# Shaping a minibinder against a DUF1617 family protein

The target is a DUF1617 family protein from Levilactobacillus brevis. Its site combines a surface of helices, where side chains can nestle, with an exposed strand that offers backbone hydrogen bonds.

Target sequence: MQLKFKNHDLKPLNTLLTELKIKGASVNRARYRIVQLLEAQSKTLTHDSQTLVSEYASRDVSGNPIIKDNNYQIDPVKQVEFSKASNELMNEPLLITVDDYVPQLKKLYAFINEYDGELEGTSAYAFGVFLDALEDAGIK

Starting minibinder, 74 residues: EELSEEEIAAEVERMKRAYDRFYELFGGGDKVASFVEDEDGKTTLNINADAFDDDDDDDDDDILYFFFYVFFND

In silico complex, binder last:
Amino acid sequence: MQLKFKNHDLKPLNTLLTELKIKGASVNRARYRIVQLLEAQSKTLTHDSQTLVSEYASRDVSGNPIIKDNNYQIDPVKQVEFSKASNELMNEPLLITVDDYVPQLKKLYAFINEYDGELEGTSAYAFGVFLDALEDAGIK
Amino acid sequence: EELSEEEIAAEVERMKRAYDRFYELFGGGDKVASFVEDEDGKTTLNINADAFDDDDDDDDDDILYFFFYVFFND
Repeated sequence: MQLKFKNHDLKPLNTLLTELKIKGASVNRARYRIVQLLEAQSKTLTHDSQTLVSEYASRDVSGNPIIKDNNYQIDPVKQVEFSKASNELMNEPLLITVDDYVPQLKKLYAFINEYDGELEGTSAYAFGVFLDALEDAGIK
Repeated sequence: EELSEEEIAAEVERMKRAYDRFYELFGGGDKVASFVEDEDGKTTLNINADAFDDDDDDDDDDILYFFFYVFFND
């Protein structure tokens, strides 16, 4: 089964799941596994983001991106297309396969669904996204 | 070429404001980006190449927050 996210969910989810105080070894194994999967996807997204930056960066005569003062340089005429492409990258669907920990994920769902701690902005957003992904995958 | 100069300038200003908000919230280290004006008033977006380095498990995330805050539309 698959948890369905978008690339822009990765960092808020990782932060939330890493910082939550959770009781129980079984639930914490599920949390830790999800965090590991999210971190692996974050490295892929970082690579894809760099590829995108390199695609829009100024290039030398050999076709390599110019690095000036340790920076890629994106000219004004390219910035709108770069912004649109970056937004599209962040909105790409991200599918995480979780077949090994379904019973533990059900326990994690129950913990999160009953969570009575205070949530703010990004954390509240991440909670909703994670609950929706679990429910859409049939974990209740 | 399909965008007017006014449309390009408006998007550049939006990105500058989004970056200023991002830096206010998550700054305190090296900048991941900057907007640099030339003599003609044209703005180049500079993105730090080191921001993509994967040399530790816990601190390569600032670039992803940059993309989230600057390029993710509501």

The binder's first helix lies near target V80 and S83, and its second strand pairs with target Y72 and I74. The following loop and second helix reach across the target's helices. All structures and binding effects described here come from computation, not measurement.

Each variant is made from, and compared with, the incumbent, meaning the best design so far. Substitutions always refer to the binder.

## E11A/L64F

What follows from alanine in the first helix and phenylalanine in the second?

Prediction: Binding is expected to stay about the same, so the incumbent remains. Binder A11 loses glutamate's hydrogen bond to target S83, and F64 gives up leucine's contacts with target S42 and L45. New first-helix contacts with target P76, V77 and Q79 may compensate.

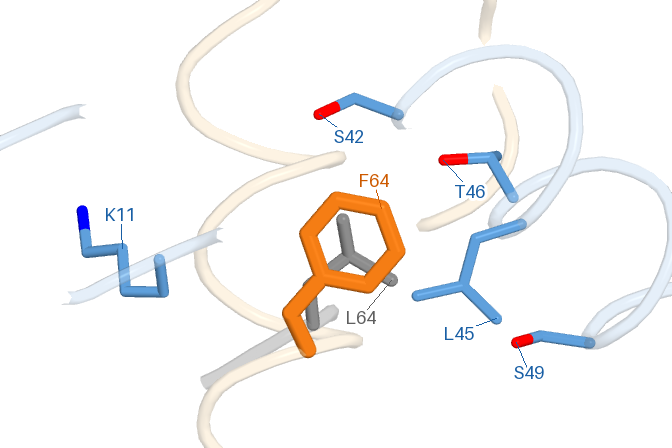
L64F near target S42, L45 and T46, with the old side chain gray, the new one orange and target residues blue. Only one of the repeated predictions is pictured each time, with dashes for its possible hydrogen bonds; the text counts only contacts that most of the models share.

## D60F/Y65A

What if the loop gains a ring while the second helix loses one?

Prediction: Modelled binding hardly changes, and neither substitution is kept. Binder F60 reaches target N14 and S42, where aspartate had no lasting contact. A65 loses tyrosine's hydrogen bond to target T15 and only grazes target K11, so a gain and a loss may cancel.

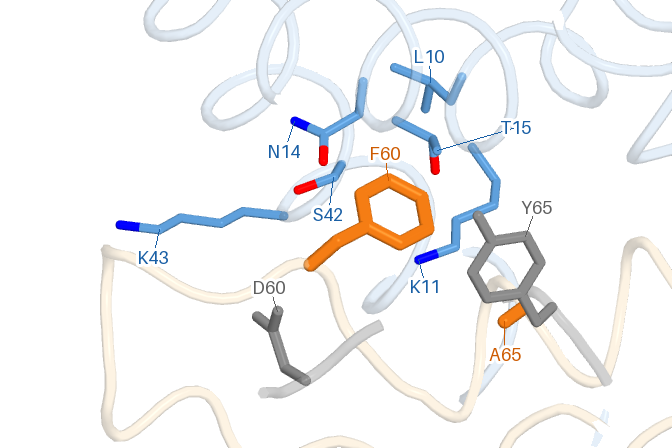
D60F/Y65A beside target K11, N14, T15 and S42.

## F52H

How does histidine compare with phenylalanine in the loop?

Prediction: The variant is predicted to bind worse. Binder F52 rests against target T46, S49, Q50, V53 and Y72, whereas histidine merely brushes Q50. This patch probably prefers a larger, less polar ring.

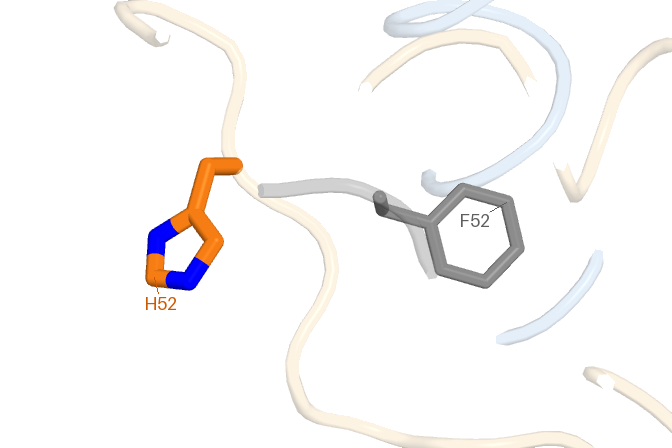
F52H, with the old binder overlaid on the new pose and no target residue near enough to draw.

## T43Y/F72Y

What do two new tyrosines bring?

Prediction: They are expected to make little difference and are not retained. Binder position 43 bonds to target Q79 through its backbone, which tyrosine preserves. Binder Y72 keeps phenylalanine's contacts with target H8 and N91 and adds a hydrogen bond to H8, without evident benefit.

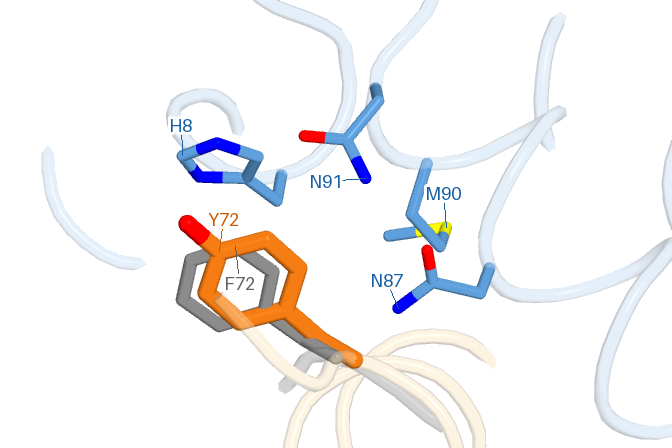
F72Y among target H8, N87, M90 and N91.

## T44I/D60F

What happens when strand and loop both become more hydrophobic?

Prediction: This pair is predicted to bind better and becomes the incumbent. Binder I44 keeps threonine's contact with target Q73 and adds D75. Unlike aspartate, binder F60 settles against target L10, N14 and S42, while its neighbour D61 gains a hydrogen bond to target T46. Extra buried surface may explain the gain, though neither substitution is tested alone.

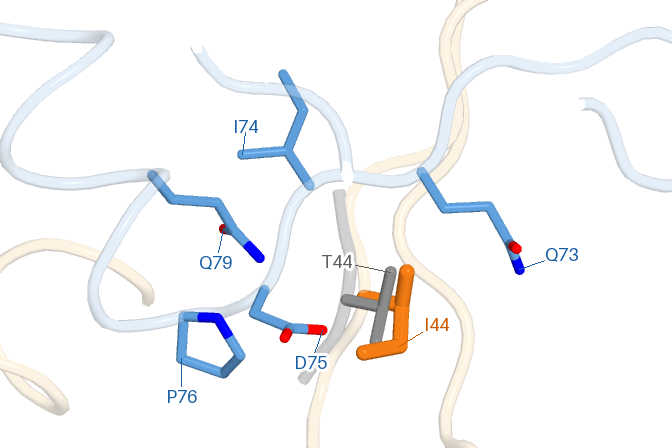
T44I alongside target Q73, I74 and D75.

## F72G

What comes of removing a side chain near the binder's tail?

Prediction: The substitution is expected to help, and it is carried forward. Binder F72 lay against target H8 and M90, while glycine scarcely reaches H8. The first helix, however, gains contacts with target Q79 and S83. Less bulk or a more flexible backbone may let the binder seat itself better elsewhere.

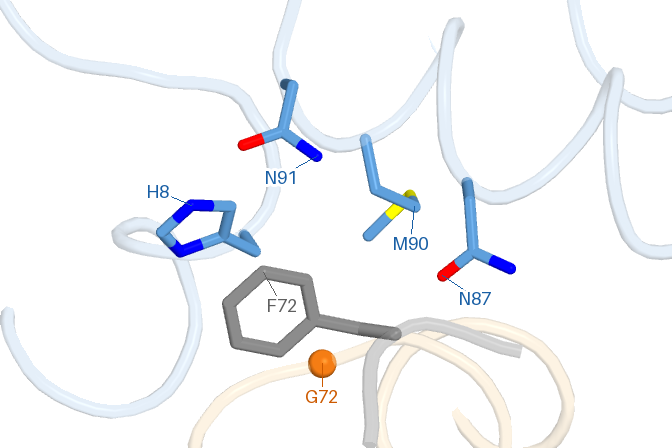
F72G near target H8, N87 and M90.

## N48S

How does serine fare in the pairing strand?

Prediction: It is expected to hurt. Both residues make the same backbone hydrogen bond to target N71, so the local contact offers no explanation. The cost may be indirect, since the salt bridge from binder D61 to target K43 disappears.

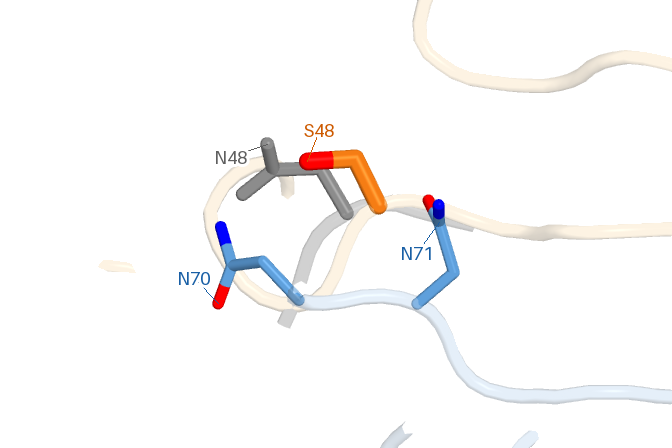
N48S beside target N70 and N71.

## E11K

What does reversing a charge in the first helix do?

Prediction: The lysine variant is predicted to bind worse. It still touches target V80 but loses glutamate's packing and hydrogen bond with target S83. Glutamate can accept a hydrogen bond from a serine hydroxyl and lysine cannot, which may matter here.

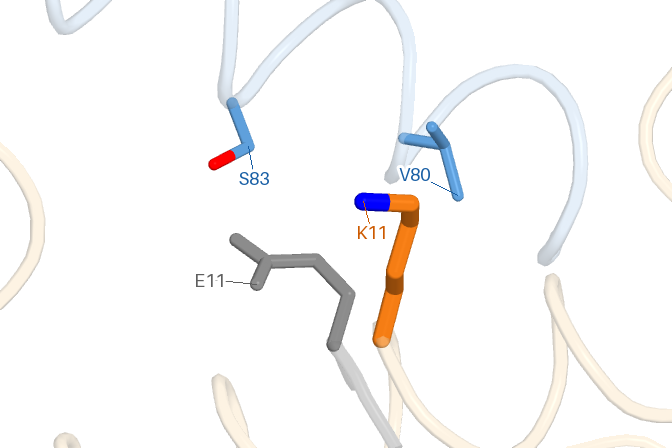
E11K facing target V80 and S83.

## I63V/F66Q

What if the second helix takes a smaller residue and a polar one?

Prediction: Together they are expected to hurt. Binder Q66 loses phenylalanine's contact with target F82, and V63 loses isoleucine's faint touch on target T46 and S49. The pose also shifts. Lost ring-to-ring packing is a plausible cause, but the two effects cannot be separated.

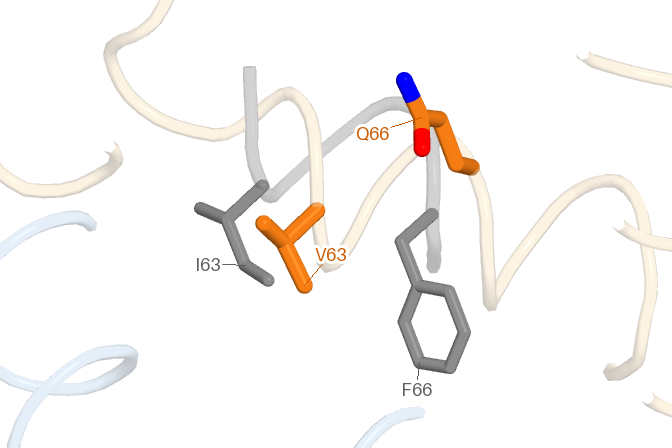
I63V/F66Q, with the old binder superimposed on the new pose and no target residue within drawing range.

## T43I/D74Q

How does a strand isoleucine combine with a terminal glutamine?

Prediction: The combination is predicted to bind worse. Binder I43 preserves the backbone bond to target Q79, while Q74 loses aspartate's marginal contact with target T122. Binder N73 also loses its hydrogen bond to target H8, and first-helix packing thins, either of which could contribute.

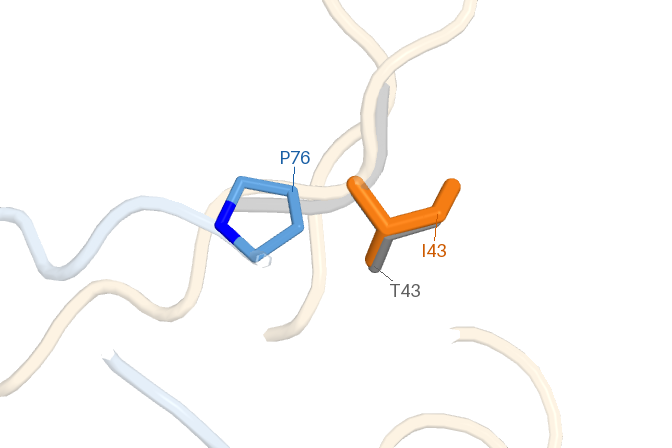
T43I next to target P76.

## F60I

What happens when a branched side chain replaces this loop ring?

Prediction: Worse binding is expected. Binder F60 spans target L10, K11, N14 and S42, but isoleucine finds no stable partner. Hydrophobicity alone seems insufficient, and the ring's reach and flat face probably count.

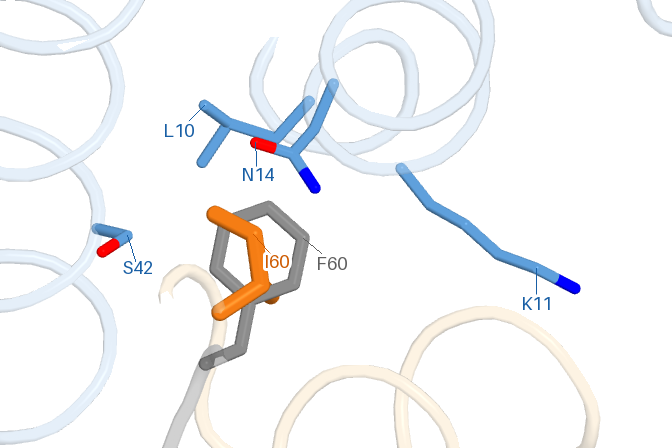
F60I near target L10, K11, N14 and S42.

## F67W

How does a larger ring fare in the second helix?

Prediction: This variant is predicted to bind far worse. Binder W67 retains contacts with target F82, S86 and M90 and trades S49 for V53. Elsewhere, packing on target S83 and the salt bridge to target K43 are lost. The bulkier ring may disturb the wider fit despite touching plenty locally.

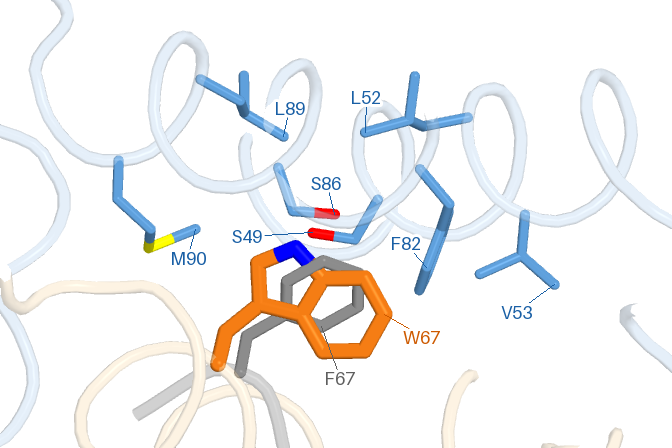
F67W among target S49, V53, F82, S86 and M90.

## Y19N/D74N

What do asparagines in the first helix and at the terminus change?

Prediction: Expected binding is much the same, so the incumbent stays. Binder position 19 has no persistent target contact with either residue. Binder N74 exchanges a glancing touch on target T122 for a hydrogen bond to target N87, perhaps offset by lost first-helix contacts with target P76.

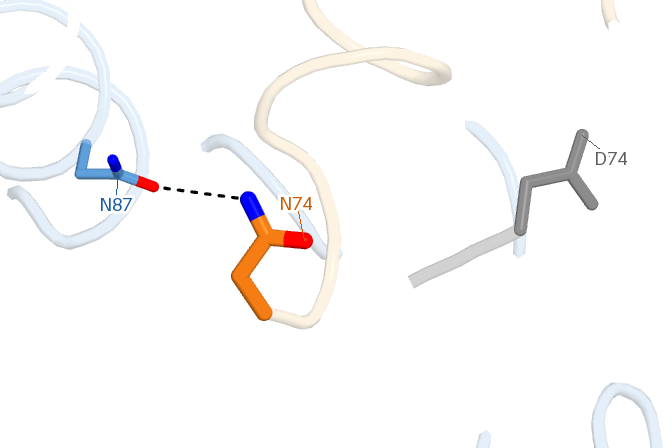
D74N by target N87, with the old binder overlaid on the new pose.

## F52N/Y65L

What if two aromatics become asparagine and leucine?

Prediction: The pair is expected to hurt greatly. Binder L65 maintains tyrosine's contact with target K11. Binder N52, however, abandons target T46, V53 and Y72 and only skims Q50. Given the F52H result, losing this phenylalanine is the likelier cause.

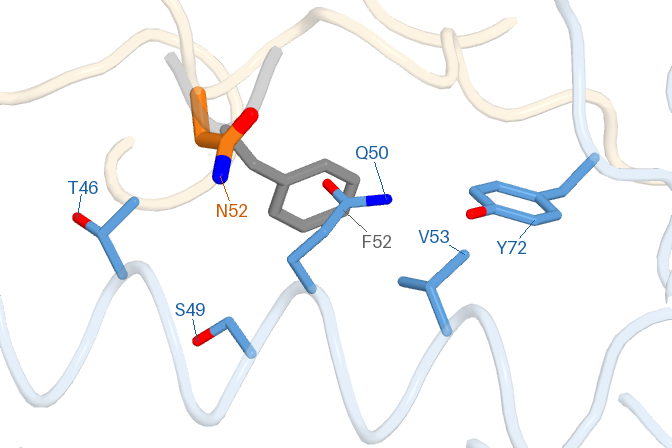
F52N with target T46, Q50, V53 and Y72.

## D61E/F71W

What follows from enlarging both an acid and an aromatic?

Prediction: The variant is predicted to bind worse, and its pose moves. Binder E61 loses aspartate's salt bridge to target K43 and hydrogen bond to target T46. Binder W71 keeps target S83 but leaves F82 and S86. Similar chemistry apparently does not guarantee a similar fit.

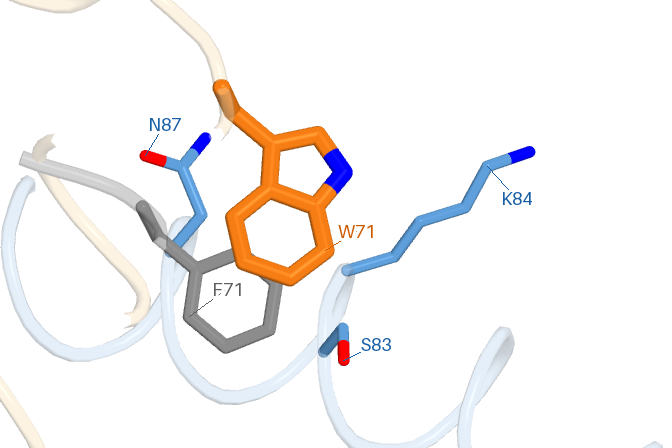
F71W near target S83, K84 and N87, with the old binder superimposed on the new pose.

## D50H/L64N

How do a loop histidine and a helix asparagine work together?

Prediction: They are expected to hurt. Binder H50 touches target N70 without aspartate's hydrogen bond. Binder N64 replaces leucine's packing on target S42 and T46 with hydrogen bonds to T46 and S49. Those bonds may not repay the cost of stripping water from an amide.

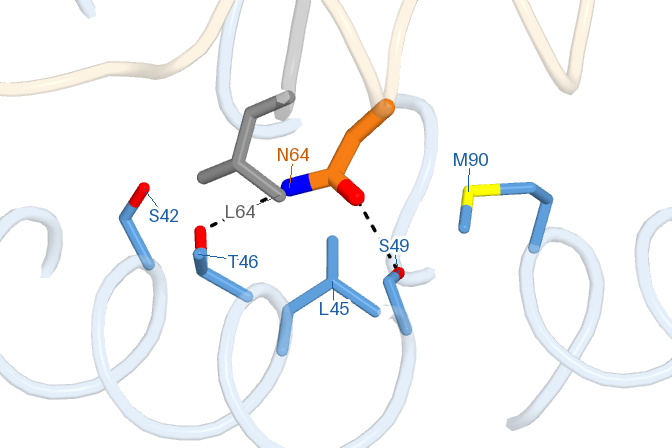
L64N amid target S42, L45, T46, S49 and M90.

## I47W/F60V

What if a strand residue grows while a loop residue shrinks?

Prediction: Far worse binding is predicted. Binder W47 keeps isoleucine's contacts with target V53 and Y72 and adds F82. Binder V60 leaves the patch around target L10 and N14 for T46. That loss echoes F60I, although crowding by tryptophan may also contribute.

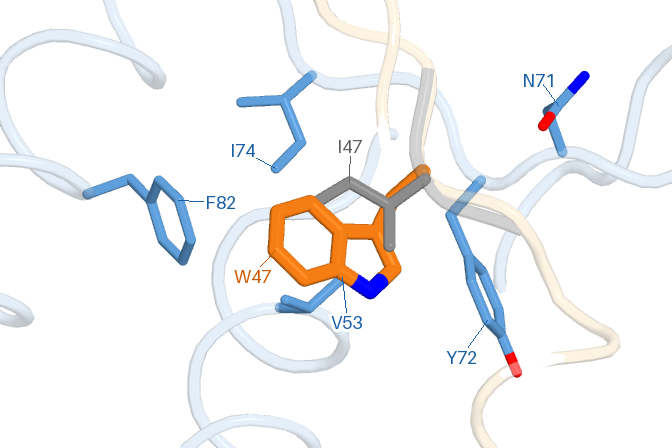
I47W near target V53, Y72 and F82.

## V12A/T43I

How does a first-helix alanine combine with a strand isoleucine?

Prediction: This variant is predicted to bind better and becomes the incumbent. Binder A12 loses valine's contact with target P76 and only grazes Q79, while I43 keeps its backbone bond. Binder F67 gains target V53. The contacts do not clearly explain the gain. T43I also appeared in a losing pair, so alanine may be easing the fit, but no variant isolates it.

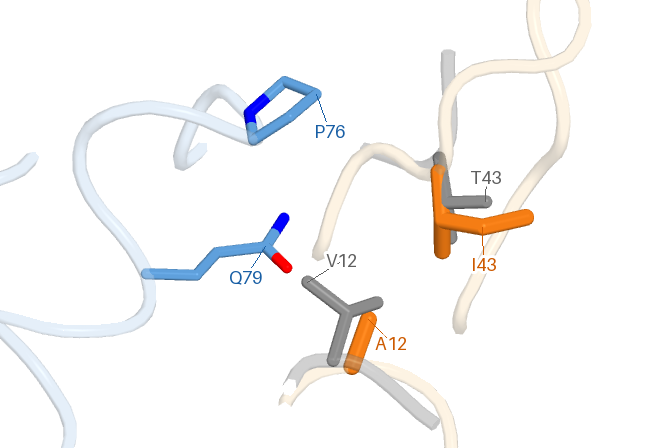
V12A/T43I beside target P76 and Q79.

## The resulting design

The best design carries V12A/T43I/T44I/D60F/F72G. It is predicted to bind far better than the start, and its interface is modelled with confidence.

Final sequence: EELSEEEIAAEAERMKRAYDRFYELFGGGDKVASFVEDEDGKIILNINADAFDDDDDDDFDDILYFFFYVFGND

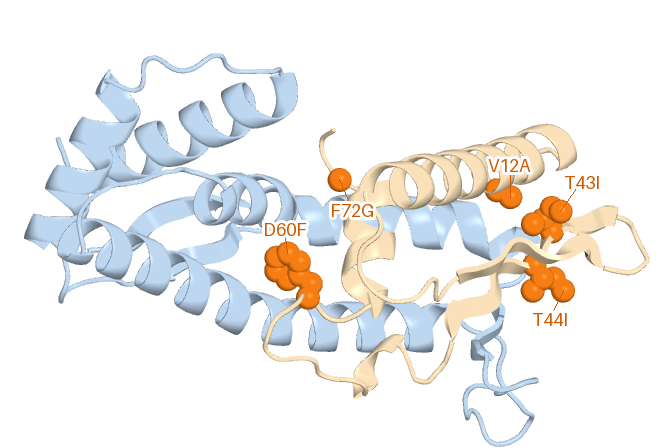
The final complex, with the target pale blue, the binder pale orange and side chains that differ from the start as orange spheres.

## What this target wants

The predictions favor backbone pairing from binder L45, I47 and A49 to target I74, Y72 and N70, supported by closely fitted hydrophobic side chains. Phenylalanine has the clearest support at three binder positions: 52 against target V53 and Y72, 60 against target L10 and N14, and 67 against target F82 and M90. Binder F66 and F71 also meet target F82, and L64 meets target L45, though their evidence comes from paired substitutions.

Among polar residues, the models favor binder E11 over lysine opposite target S83, and binder N48 over serine. Less certainly, they favor the short acid D61 facing target K43 and T46. Small residues suit binder position 72 and possibly 12.

The predictions argue against polar replacements at binder position 52, branched aliphatics at 60 and tryptophan at 67, and perhaps also at 47 and 71. Added contacts seem useful only when the rest of the interface stays well seated.